Swapping residues in a minibinder against toxin ParE1/3/4

The target is toxin ParE1/3/4 from Microcella: MSGAGRLLRVAAEAKDDLRQLLEWSGTSYGPGARDDYEELIEQAIMALLANPEVQGSRRRDELSRGVRSFHLRGVLRRTVSDPRHALYFRYDDRTLTLLRVLHERQDPRL

The starting minibinder is: MLTLAQQIREAAEEFERRAENEQLNPLAVVFFLNRAEQLARESDEPDKRVTLTIERDGEGQRWGVVRVDGEELLRQRLTGEIED

Predicted complex (target, then binder):
Amino acid sequence: MSGAGRLLRVAAEAKDDLRQLLEWSGTSYGPGARDDYEELIEQAIMALLANPEVQGSRRRDELSRGVRSFHLRGVLRRTVSDPRHALYFRYDDRTLTLLRVLHERQDPRL
Amino acid sequence: MLTLAQQIREAAEEFERRAENEQLNPLAVVFFLNRAEQLARESDEPDKRVTLTIERDGEGQRWGVVRVDGEELLRQRLTGEIED
């Protein structure tokens, strides 16, 4: 337990989601876009680690108890101008767990 | 015989465990492993061996490093971006 608050954990499904997103961004928009998406996601995670209920973070208990979402458009100084993905996460006093990273057209209940 | 990408995928769990024990940034680790796998797929070198290591530079920064038969393919920082 270290740092200014919560530790980050990344669920196996979120790791797969990230792989798909980053591969898609590089393939669709060229090599710089992958870097821009990595920075965007890092900034979002930083904001959520500082305050899991920051503006843009929404309760999603209908998906599963304690789940929240944060659409990447909520990042204030975005490196990607029109992001279409959202982070899904849960947190407690010690840990923030990234559960999924899904395109807004994907059904998170699926 | 495993491809380079398959070798990275098989080594990923152990690498993640090592990185967690060193309290490294798990997002940076995921990004490093994904980039490593992508570069390996582009390489198509089935008779070569991959190693994944965590290395410290002279300033104490920790890096993920991929080598193929001893030659460095990728070096990426595993600390820093989320922190102060």

All structures and outcomes here are computed, and no experiment backs them.

Trial 1. In the binder, Glu16 forms a salt bridge with target Lys15, and Pro26 rests against target Leu8 and Val10. What do Glu16Met and Pro26Ile do to the starting design?

Prediction: The variant is expected to be a much weaker binder. Met16 lies against Lys15 but cannot pair with its charge, and Ile26 keeps only Val10. Either loss could be responsible, and the start remains the working design.

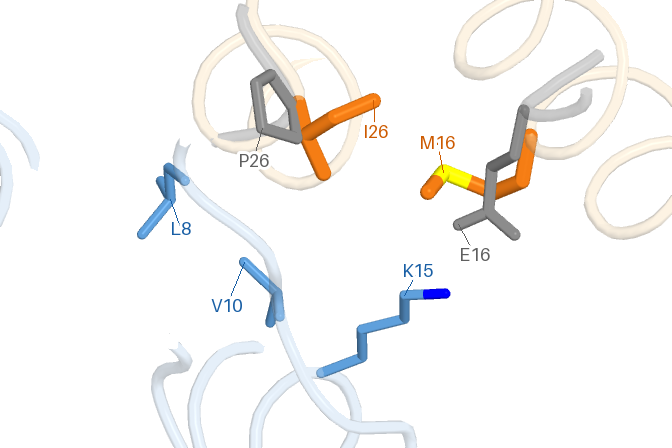
Pro26Ile and Glu16Met near target Leu8, Val10 and Lys15, with old side chains in gray, new ones in orange and target residues in blue. Here and below, any dashes link polar atoms that lie close in one sampled model; the text goes by what most predictions agree on, which may be fewer bonds.

Trial 2. Asn34, on the binder's second helix, touches target Arg19, while Glu81, in a loop, sits near the like charge of target Glu42. How do Asn34Phe and Glu81Gln fare?

Prediction: The pair is predicted to boost binding and is carried forward. Phe34 spreads across target Arg19, Leu22, Glu23 and Arg34, and Gln81 has no lasting contact. Binder Gln38 gains a hydrogen bond to target Glu23, though binder Glu37 loses its bridge to Arg19. Broader packing and relief from repulsion may both help.

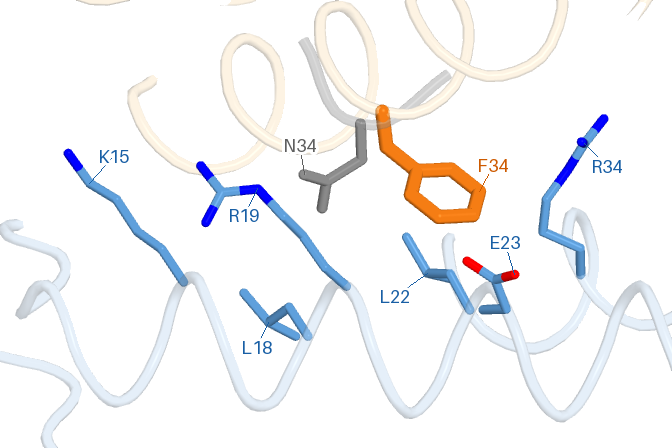
Asn34Phe near target Arg19, Leu22, Glu23 and Arg34.

Trial 3. Binder Phe31 lies against target Leu22, Glu38, Ile41 and Glu42, Glu16 and Pro26 hold target Lys15, Leu8 and Val10, and Glu71 has no steady partner. What follows from Glu16Arg, Pro26Ser, Phe31Leu and Glu71Arg?

Prediction: The variant ranks far worse, with no reliable placement on the target. Arginine facing Lys15 could be repelled, but the swaps cannot be judged separately.

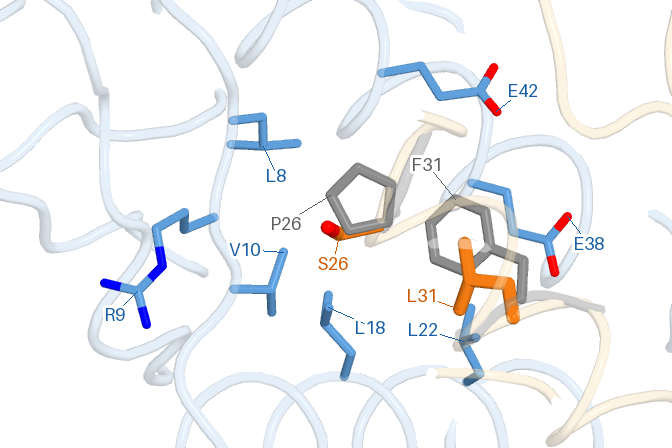
Phe31Leu and Pro26Ser, overlaid on the earlier pose, near target Leu8, Val10, Leu22 and Glu38.

Trial 4. Binder Val30 nestles against target Lys15 and Leu18, between the patches held by Pro26 and Phe31, and Glu16 also meets Lys15. What about Glu16Gln, Pro26Gln, Val30Ala and Phe31Tyr?

Prediction: The predicted effect is strongly negative, and the binding mode is uncertain. Removing a charge while shrinking or adding polarity to the nonpolar side chains may leave too little to hold the helix.

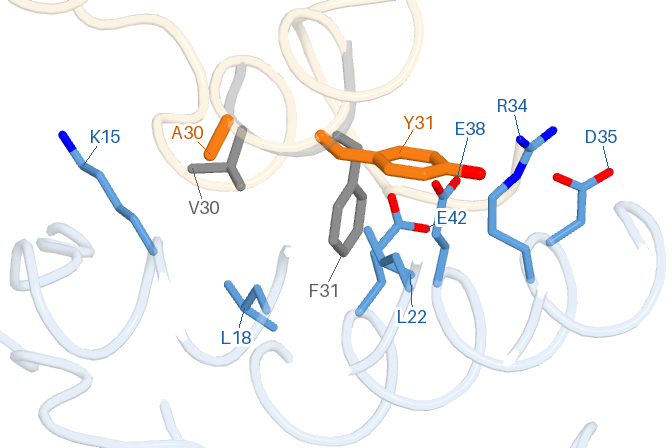
Phe31Tyr and Val30Ala, overlaid on the earlier pose, near target Lys15, Leu18, Leu22 and Glu38.

Trial 5. Binder Leu27 contacts target Ile41, Glu42 and Ile45. Further along the helix, Phe31 and Phe34 share target Leu22, and Gln38 bonds to target Glu23. Where do Leu27Asn, Phe31Ala, Phe34Tyr and Gln38Met lead?

Prediction: The result is far inferior by the score, and no trustworthy complex emerges. A plausible cause is the loss of hydrophobic bulk at positions 27 and 31.

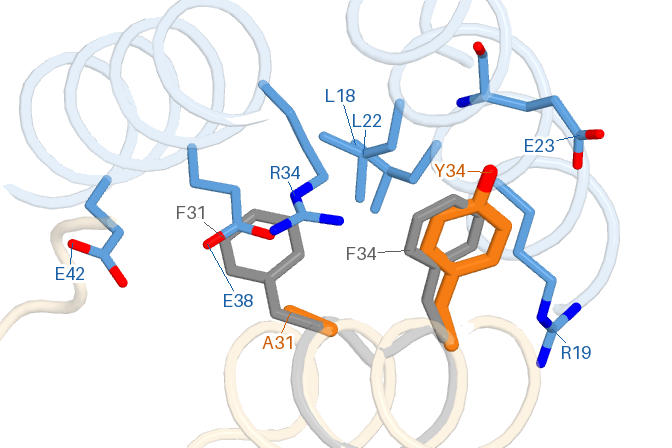
Phe34Tyr and Phe31Ala, overlaid on the earlier pose, near target Arg19, Leu22, Arg34 and Glu38.

Trial 6. Binder Arg41 pairs with target Glu23, and the terminal Asp84 has no regular contact. What is the effect of Arg41Leu and Asp84Ser?

Prediction: The ranking is essentially unchanged, and the working design stays. Leu41 finds no partner, binder Gln38 loses its bond to Glu23, and Ser84 only grazes target Gln43. The links to Glu23 therefore seem to contribute little.

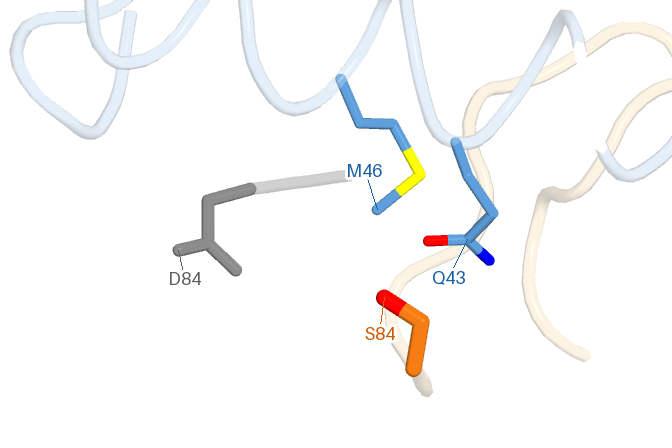
Asp84Ser near target Gln43 and Met46, with the old binder overlaid on the new pose.

Trial 7. Binder Pro26 covers target Leu8 and Val10, Phe31 and Phe34 flank target Leu22, and Gln81 is free. How do Pro26Ala, Phe31Met, Phe34Ile and Gln81Ile compare?

Prediction: They are predicted to diminish binding. Ala26 hardly reaches Leu8, and Met31 loses target Glu42, which Ile81 now touches. Ile34 meets target Leu18, Arg19 and Leu22, while binder Val30 leaves Leu18. Thinner packing at position 26 is one possible cause.

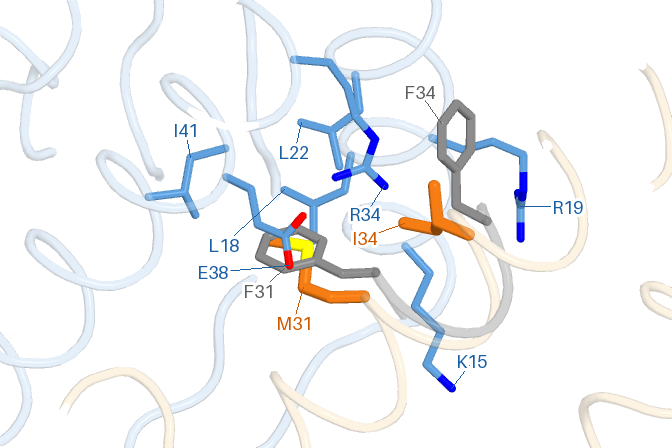
Phe31Met and Phe34Ile near target Leu18, Arg19, Leu22, Glu38 and Ile41.

Trial 8. Binder Ala28 and Gln81 lack steady contacts, while Phe31 and Phe34 cover target Leu22 and its surroundings, including Arg19 and Glu38. What comes of Ala28Pro, Phe31Leu, Phe34Leu and Gln81Lys?

Prediction: This variant is expected to be a stronger binder and becomes the working design. Leu31 retains target Glu38 and Glu42, and Pro28 brushes Glu42. Leu34 sits against target Leu18 and Arg19, with a backbone hydrogen bond to target Arg34. Lys81 pairs with target Glu39, and binder Glu37 regains Arg19, although binder Arg9 now lies near that like charge. The smaller leucines may seat the helix better, or the added salt bridges may account for the gain. Phe31Leu alone evidently does not explain trial 3.

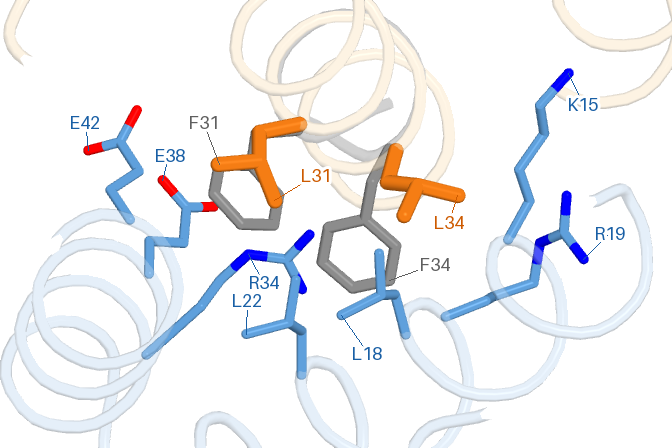
Phe34Leu and Phe31Leu near target Leu18, Arg19, Arg34, Glu38 and Glu42.

Trial 9. Binder Leu31 lies on target Glu38 and Glu42, and Glu37 both leans on and pairs with target Arg19. What happens with Leu31Ile and Glu37Asp?

Prediction: The pair ranks far worse. Ile31 keeps the same partners, and Asp37 keeps the salt bridge but not the packing, while binder Pro26 slips off target Val10. These small changes hardly explain so large a drop, though both new residues generally favor helices less than the old ones.

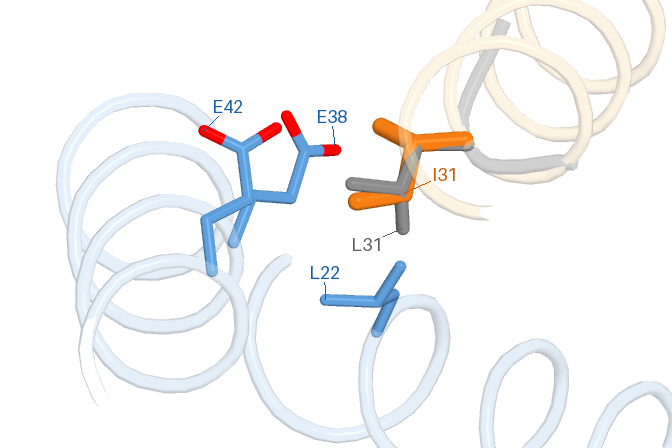
Leu31Ile near target Leu22, Glu38 and Glu42.

Trial 10. Binder Leu27 reaches target Ile41, Glu42 and Ile45, Leu31 meets target Glu38 and Glu42, and Pro28 and Gln76 just skim those glutamates. What do Leu27Ala, Pro28Ala, Leu31Phe and Gln76Lys bring?

Prediction: The predicted effect is negative, and the binder shifts. Ala27 loses Ile41 and picks up target Met46, Phe31 extends to target Leu18, Leu22 and Ile41, and Lys76 bridges to both glutamates. However, binder Glu16 loses target Lys15 and Pro26 loses target Val10. The new contacts apparently fail to make up for the old ones.

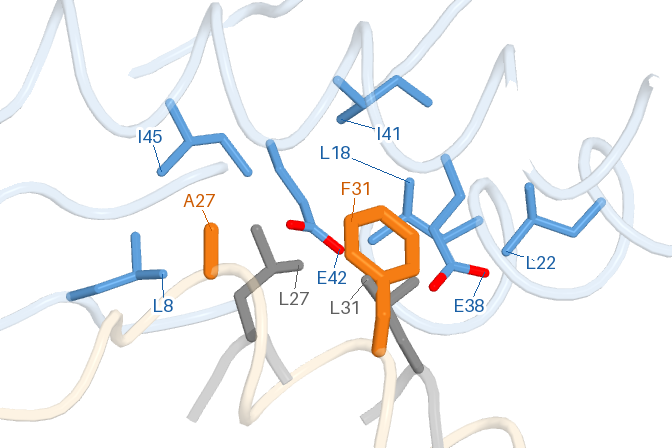
Leu31Phe and Leu27Ala near target Leu18, Leu22, Ile41, Glu42 and Ile45.

Trial 11. Binder Glu16 and Lys81 pair with target Lys15 and Glu39, Pro26 covers target Leu8 and Val10, and Gln38 lightly touches target Glu23 and Arg34. How do Glu16Arg, Pro26Ala, Gln38Arg and Lys81Tyr turn out?

Prediction: They are predicted to diminish binding sharply. Arg16 faces Lys15 and Arg38 faces Arg34, while Ala26 keeps only Leu8 and Tyr81 has no stable partner. Trading attraction for repulsion probably contributes.

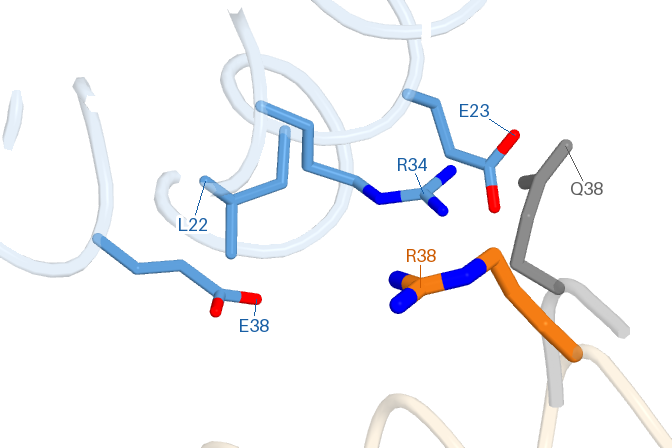
Gln38Arg near target Glu23, Arg34 and Glu38.

Trial 12. Binder Glu16 pairs with target Lys15, and Leu34 engages target Leu18, Arg19 and Arg34. What is the result of Glu16Gln with Leu34Tyr?

Prediction: The variant is far inferior by the score and binds in a different modelled orientation. Gln16 moves to target Leu7 and the backbone of Leu8, and Tyr34 lands on Lys15. Either the missing charge or the bulky, polar-tipped ring could unseat the binder.

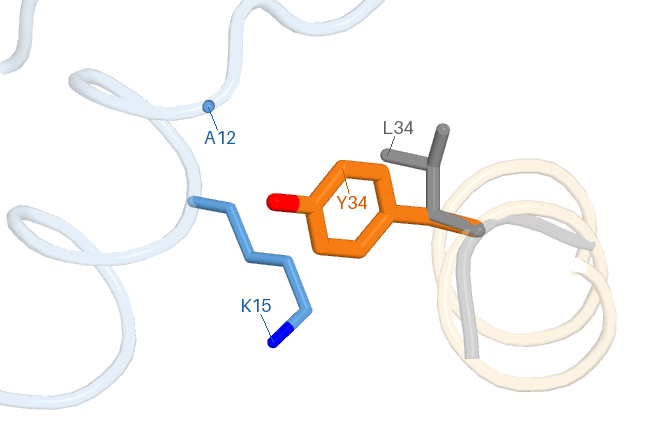
Leu34Tyr near target Ala12 and Lys15, with the old binder overlaid on the new pose.

Trial 13. Binder Gln6 and Thr79 have no steady partners, Gln76 on the third strand skims target Glu38, and Lys81 pairs with target Glu39. What about Gln6Glu, Gln76Arg, Thr79Pro and Lys81Gln?

Prediction: The predicted effect is positive, and all four swaps join the working design. Arg76 bridges to target Glu38 and Glu42. Gln81 lies against target Leu7 and hydrogen-bonds to the backbone of Leu8, while Glu6 and Pro79 stay clear of the target. Arginine plausibly suits the acidic patch, and proline may steer the loop toward the target's strand, but no swap is isolated.

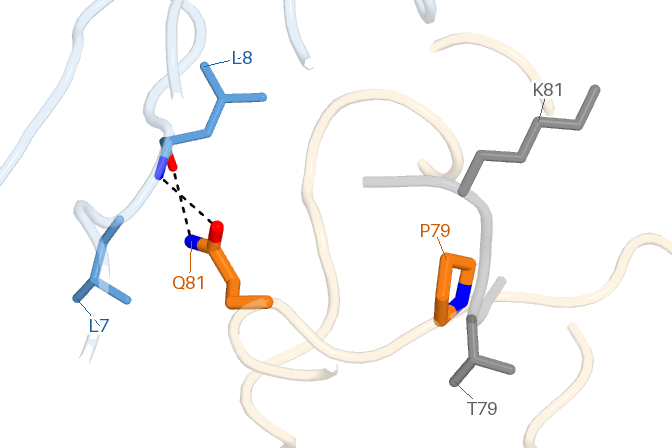
Lys81Gln and Thr79Pro near target Leu7 and Leu8, with the old binder overlaid on the new pose.

Trial 14. Binder Arg35 bridges to target Asp35 and Glu38 despite the nearby target Arg34, and Gln81 holds target Leu7 and Leu8. How do Arg35Trp and Gln81Met perform?

Prediction: The variant is expected to be a weaker binder. Trp35 rests on Arg34 and hydrogen-bonds to Glu38, but the salt bridges go, as does binder Leu34's backbone bond. Met81 touches both target leucines without a hydrogen bond. The packing seems a poor exchange for the polar links.

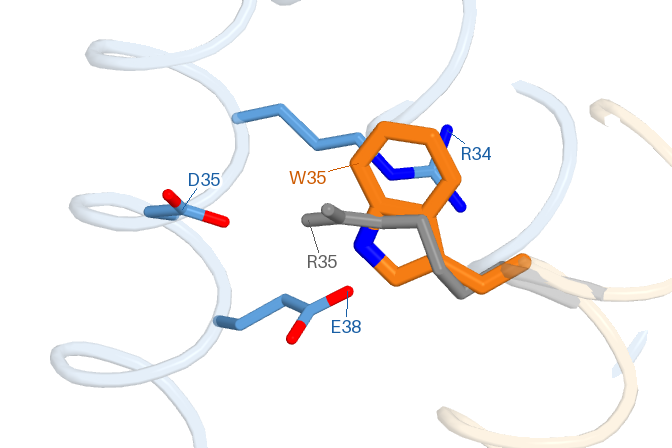
Arg35Trp near target Arg34, Asp35 and Glu38.

Trial 15. Binder Asn25 grazes target Leu8, and Arg35 pairs with target Asp35 and Glu38. What follows from Asn25Gln and Arg35Lys?

Prediction: The pair ranks worse. Lys35 stays beside the positive target Arg34 but bridges to neither acid. Gln25 makes no lasting contact, and binder Gln81 loses its bond to Leu8. Charge alone may be insufficient at position 35, where arginine's longer, forked tip can span both acids.

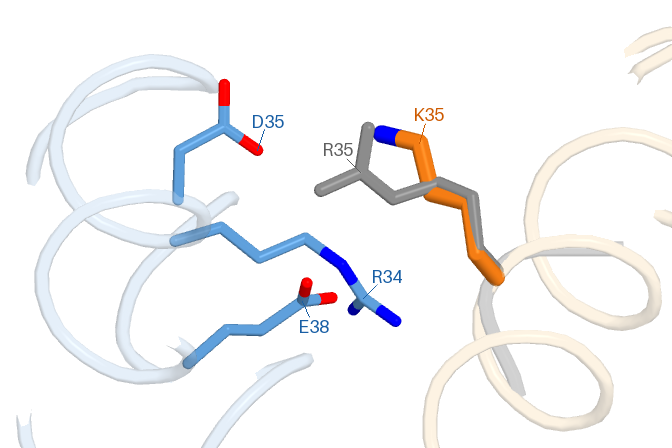
Arg35Lys near target Arg34, Asp35 and Glu38.

Trial 16. Binder Glu20 now only skims target Arg9, while Gln81 lies on target Leu7 and bonds to the Leu8 backbone. What do Glu20Ala and Gln81Phe do?

Prediction: The predicted effect is about neutral, so the working design stays. Ala20 has no partner, and Phe81 spreads over target Arg6, Leu7, Leu8 and Leu49. That packing may offset the lost hydrogen bond, along with binder Pro26's loss of target Val10 and Arg76's loss of target Glu42.

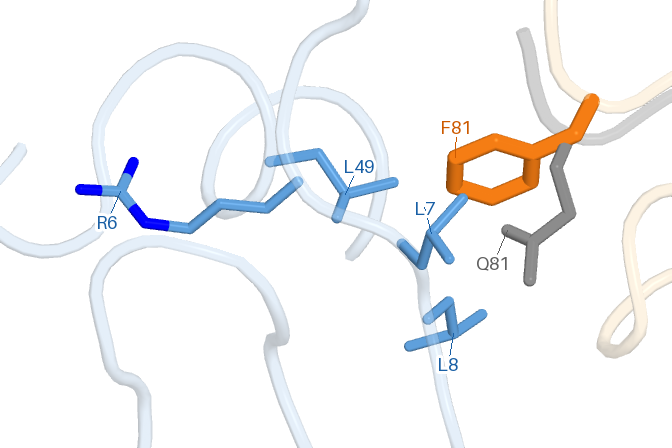
Gln81Phe near target Arg6, Leu7, Leu8 and Leu49.

Trial 17. Binder Ile8 and Glu10 make no steady target contact, Leu34 rests on target Leu18 and Arg19, and Arg76 pairs with target Glu38 and Glu42. Where do Ile8Val, Glu10Ala, Leu34Asn and Arg76Gln lead?

Prediction: The result is inferior by the score. Asn34 keeps Arg19 and the backbone bond to target Arg34 but loses Leu18, and Gln76 lets go of both acids. Val8 and Ala10 remain off the interface. This fits a role for Leu34, Arg76 or both.

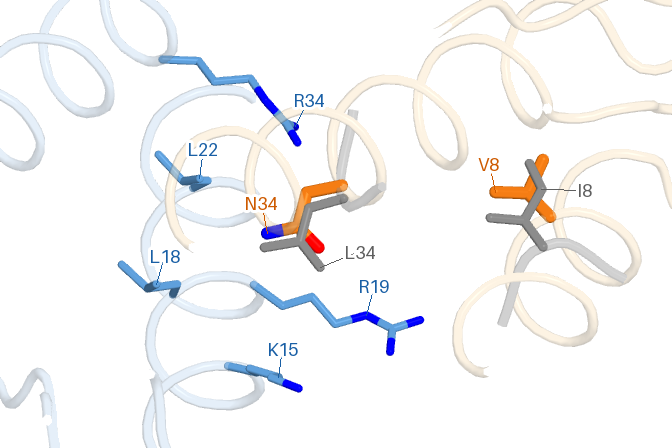
Leu34Asn and Ile8Val, shown with target Leu18, Arg19 and Arg34.

Trial 18. Binder Arg9, Leu34 and Glu37 all meet target Arg19, the last through a salt bridge, and Pro26 covers target Leu8 and Val10. What comes of Arg9Lys, Pro26Arg, Leu34Phe and Glu37Ser?

Prediction: The variant is expected to be a far weaker binder, and its position on the target is unresolved. Phe34 was accommodated in trial 2, so likelier causes are a charge on the nonpolar patch at position 26 or the removal of Arg19's acidic partner.

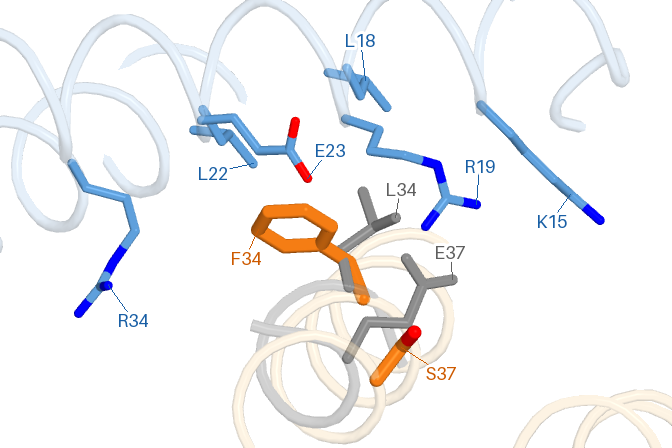
Leu34Phe and Glu37Ser, overlaid on the earlier pose, near target Leu18, Arg19, Leu22 and Arg34.

Trial 19. Binder Leu27 contacts target Ile41, Glu42 and Ile45, Arg35 pairs with target Asp35 and Glu38, Arg41 pairs with target Glu23, and Gln81 holds target Leu7 and Leu8. How do Leu27Val, Arg35Ala, Arg41Gln and Gln81Met fare?

Prediction: They are predicted to diminish binding greatly. Val27 falls short of Ile41, Ala35 only brushes target Arg34, and Gln41 and Met81 have no steady partners. Binder Leu31 and Arg76 also lose Glu42, and Pro26 loses target Val10. Since removing Arg41 was tolerated in trial 6, the shortened side chains at 27 and 35 are the stronger suspects.

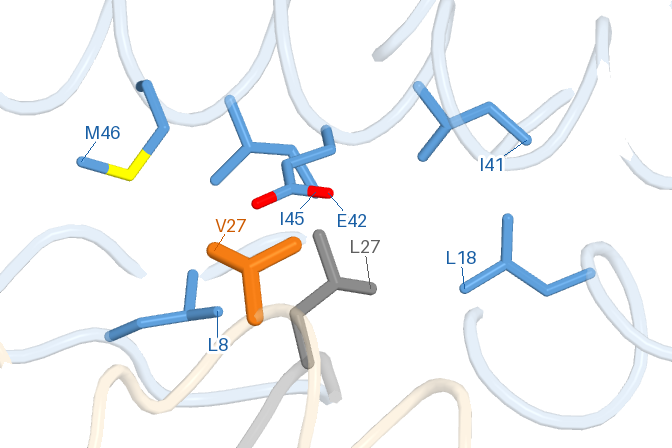
Leu27Val near target Ile41, Glu42 and Ile45.

The best design overall comes from trial 13 and ranks far better than the start, with a confidently modelled interface. It carries Gln6Glu, Ala28Pro, Phe31Leu, Asn34Leu, Gln76Arg, Thr79Pro and Glu81Gln.

Its sequence is: MLTLAEQIREAAEEFERRAENEQLNPLPVVLFLLRAEQLARESDEPDKRVTLTIERDGEGQRWGVVRVDGEELLRRRLPGQIED

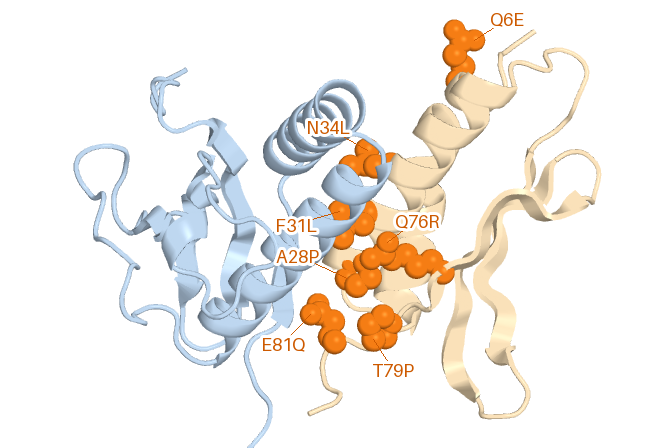
The final complex, with the target in pale blue, the binder in pale orange and side chains that differ from the start as orange spheres.

What does this target want from a binder? Every trial combines swaps, so the lessons are inferences. The predictions favor a nonpolar stripe along the binder's second helix: Pro26 on target Leu8 and Val10, Leu27 reaching target Ile41 and Ile45, Val30 against target Lys15, Leu31 along target Glu38 and Glu42, and Leu34 on target Leu18 and Arg19. Phenylalanine can serve at 31 and 34, but the best design has leucine at both.

Around that stripe, the predictions favor complementary charges: binder Glu16 and Glu37 for target Lys15 and Arg19, binder Arg35 for target Asp35 and Glu38, and binder Arg76 for target Glu38 and Glu42. Glutamine or phenylalanine at binder position 81 can engage the target's strand at Leu7 and Leu8, while positions 20 and 41 appear forgiving.

The predictions argue against replacing binder Glu16, Pro26, Leu27 or Arg35, putting tyrosine at 34, or aiming more positive charge at target Lys15 and Arg34. Even conservative swaps, such as lysine for Arg35 or aspartate for Glu37, appear only in variants that rank worse.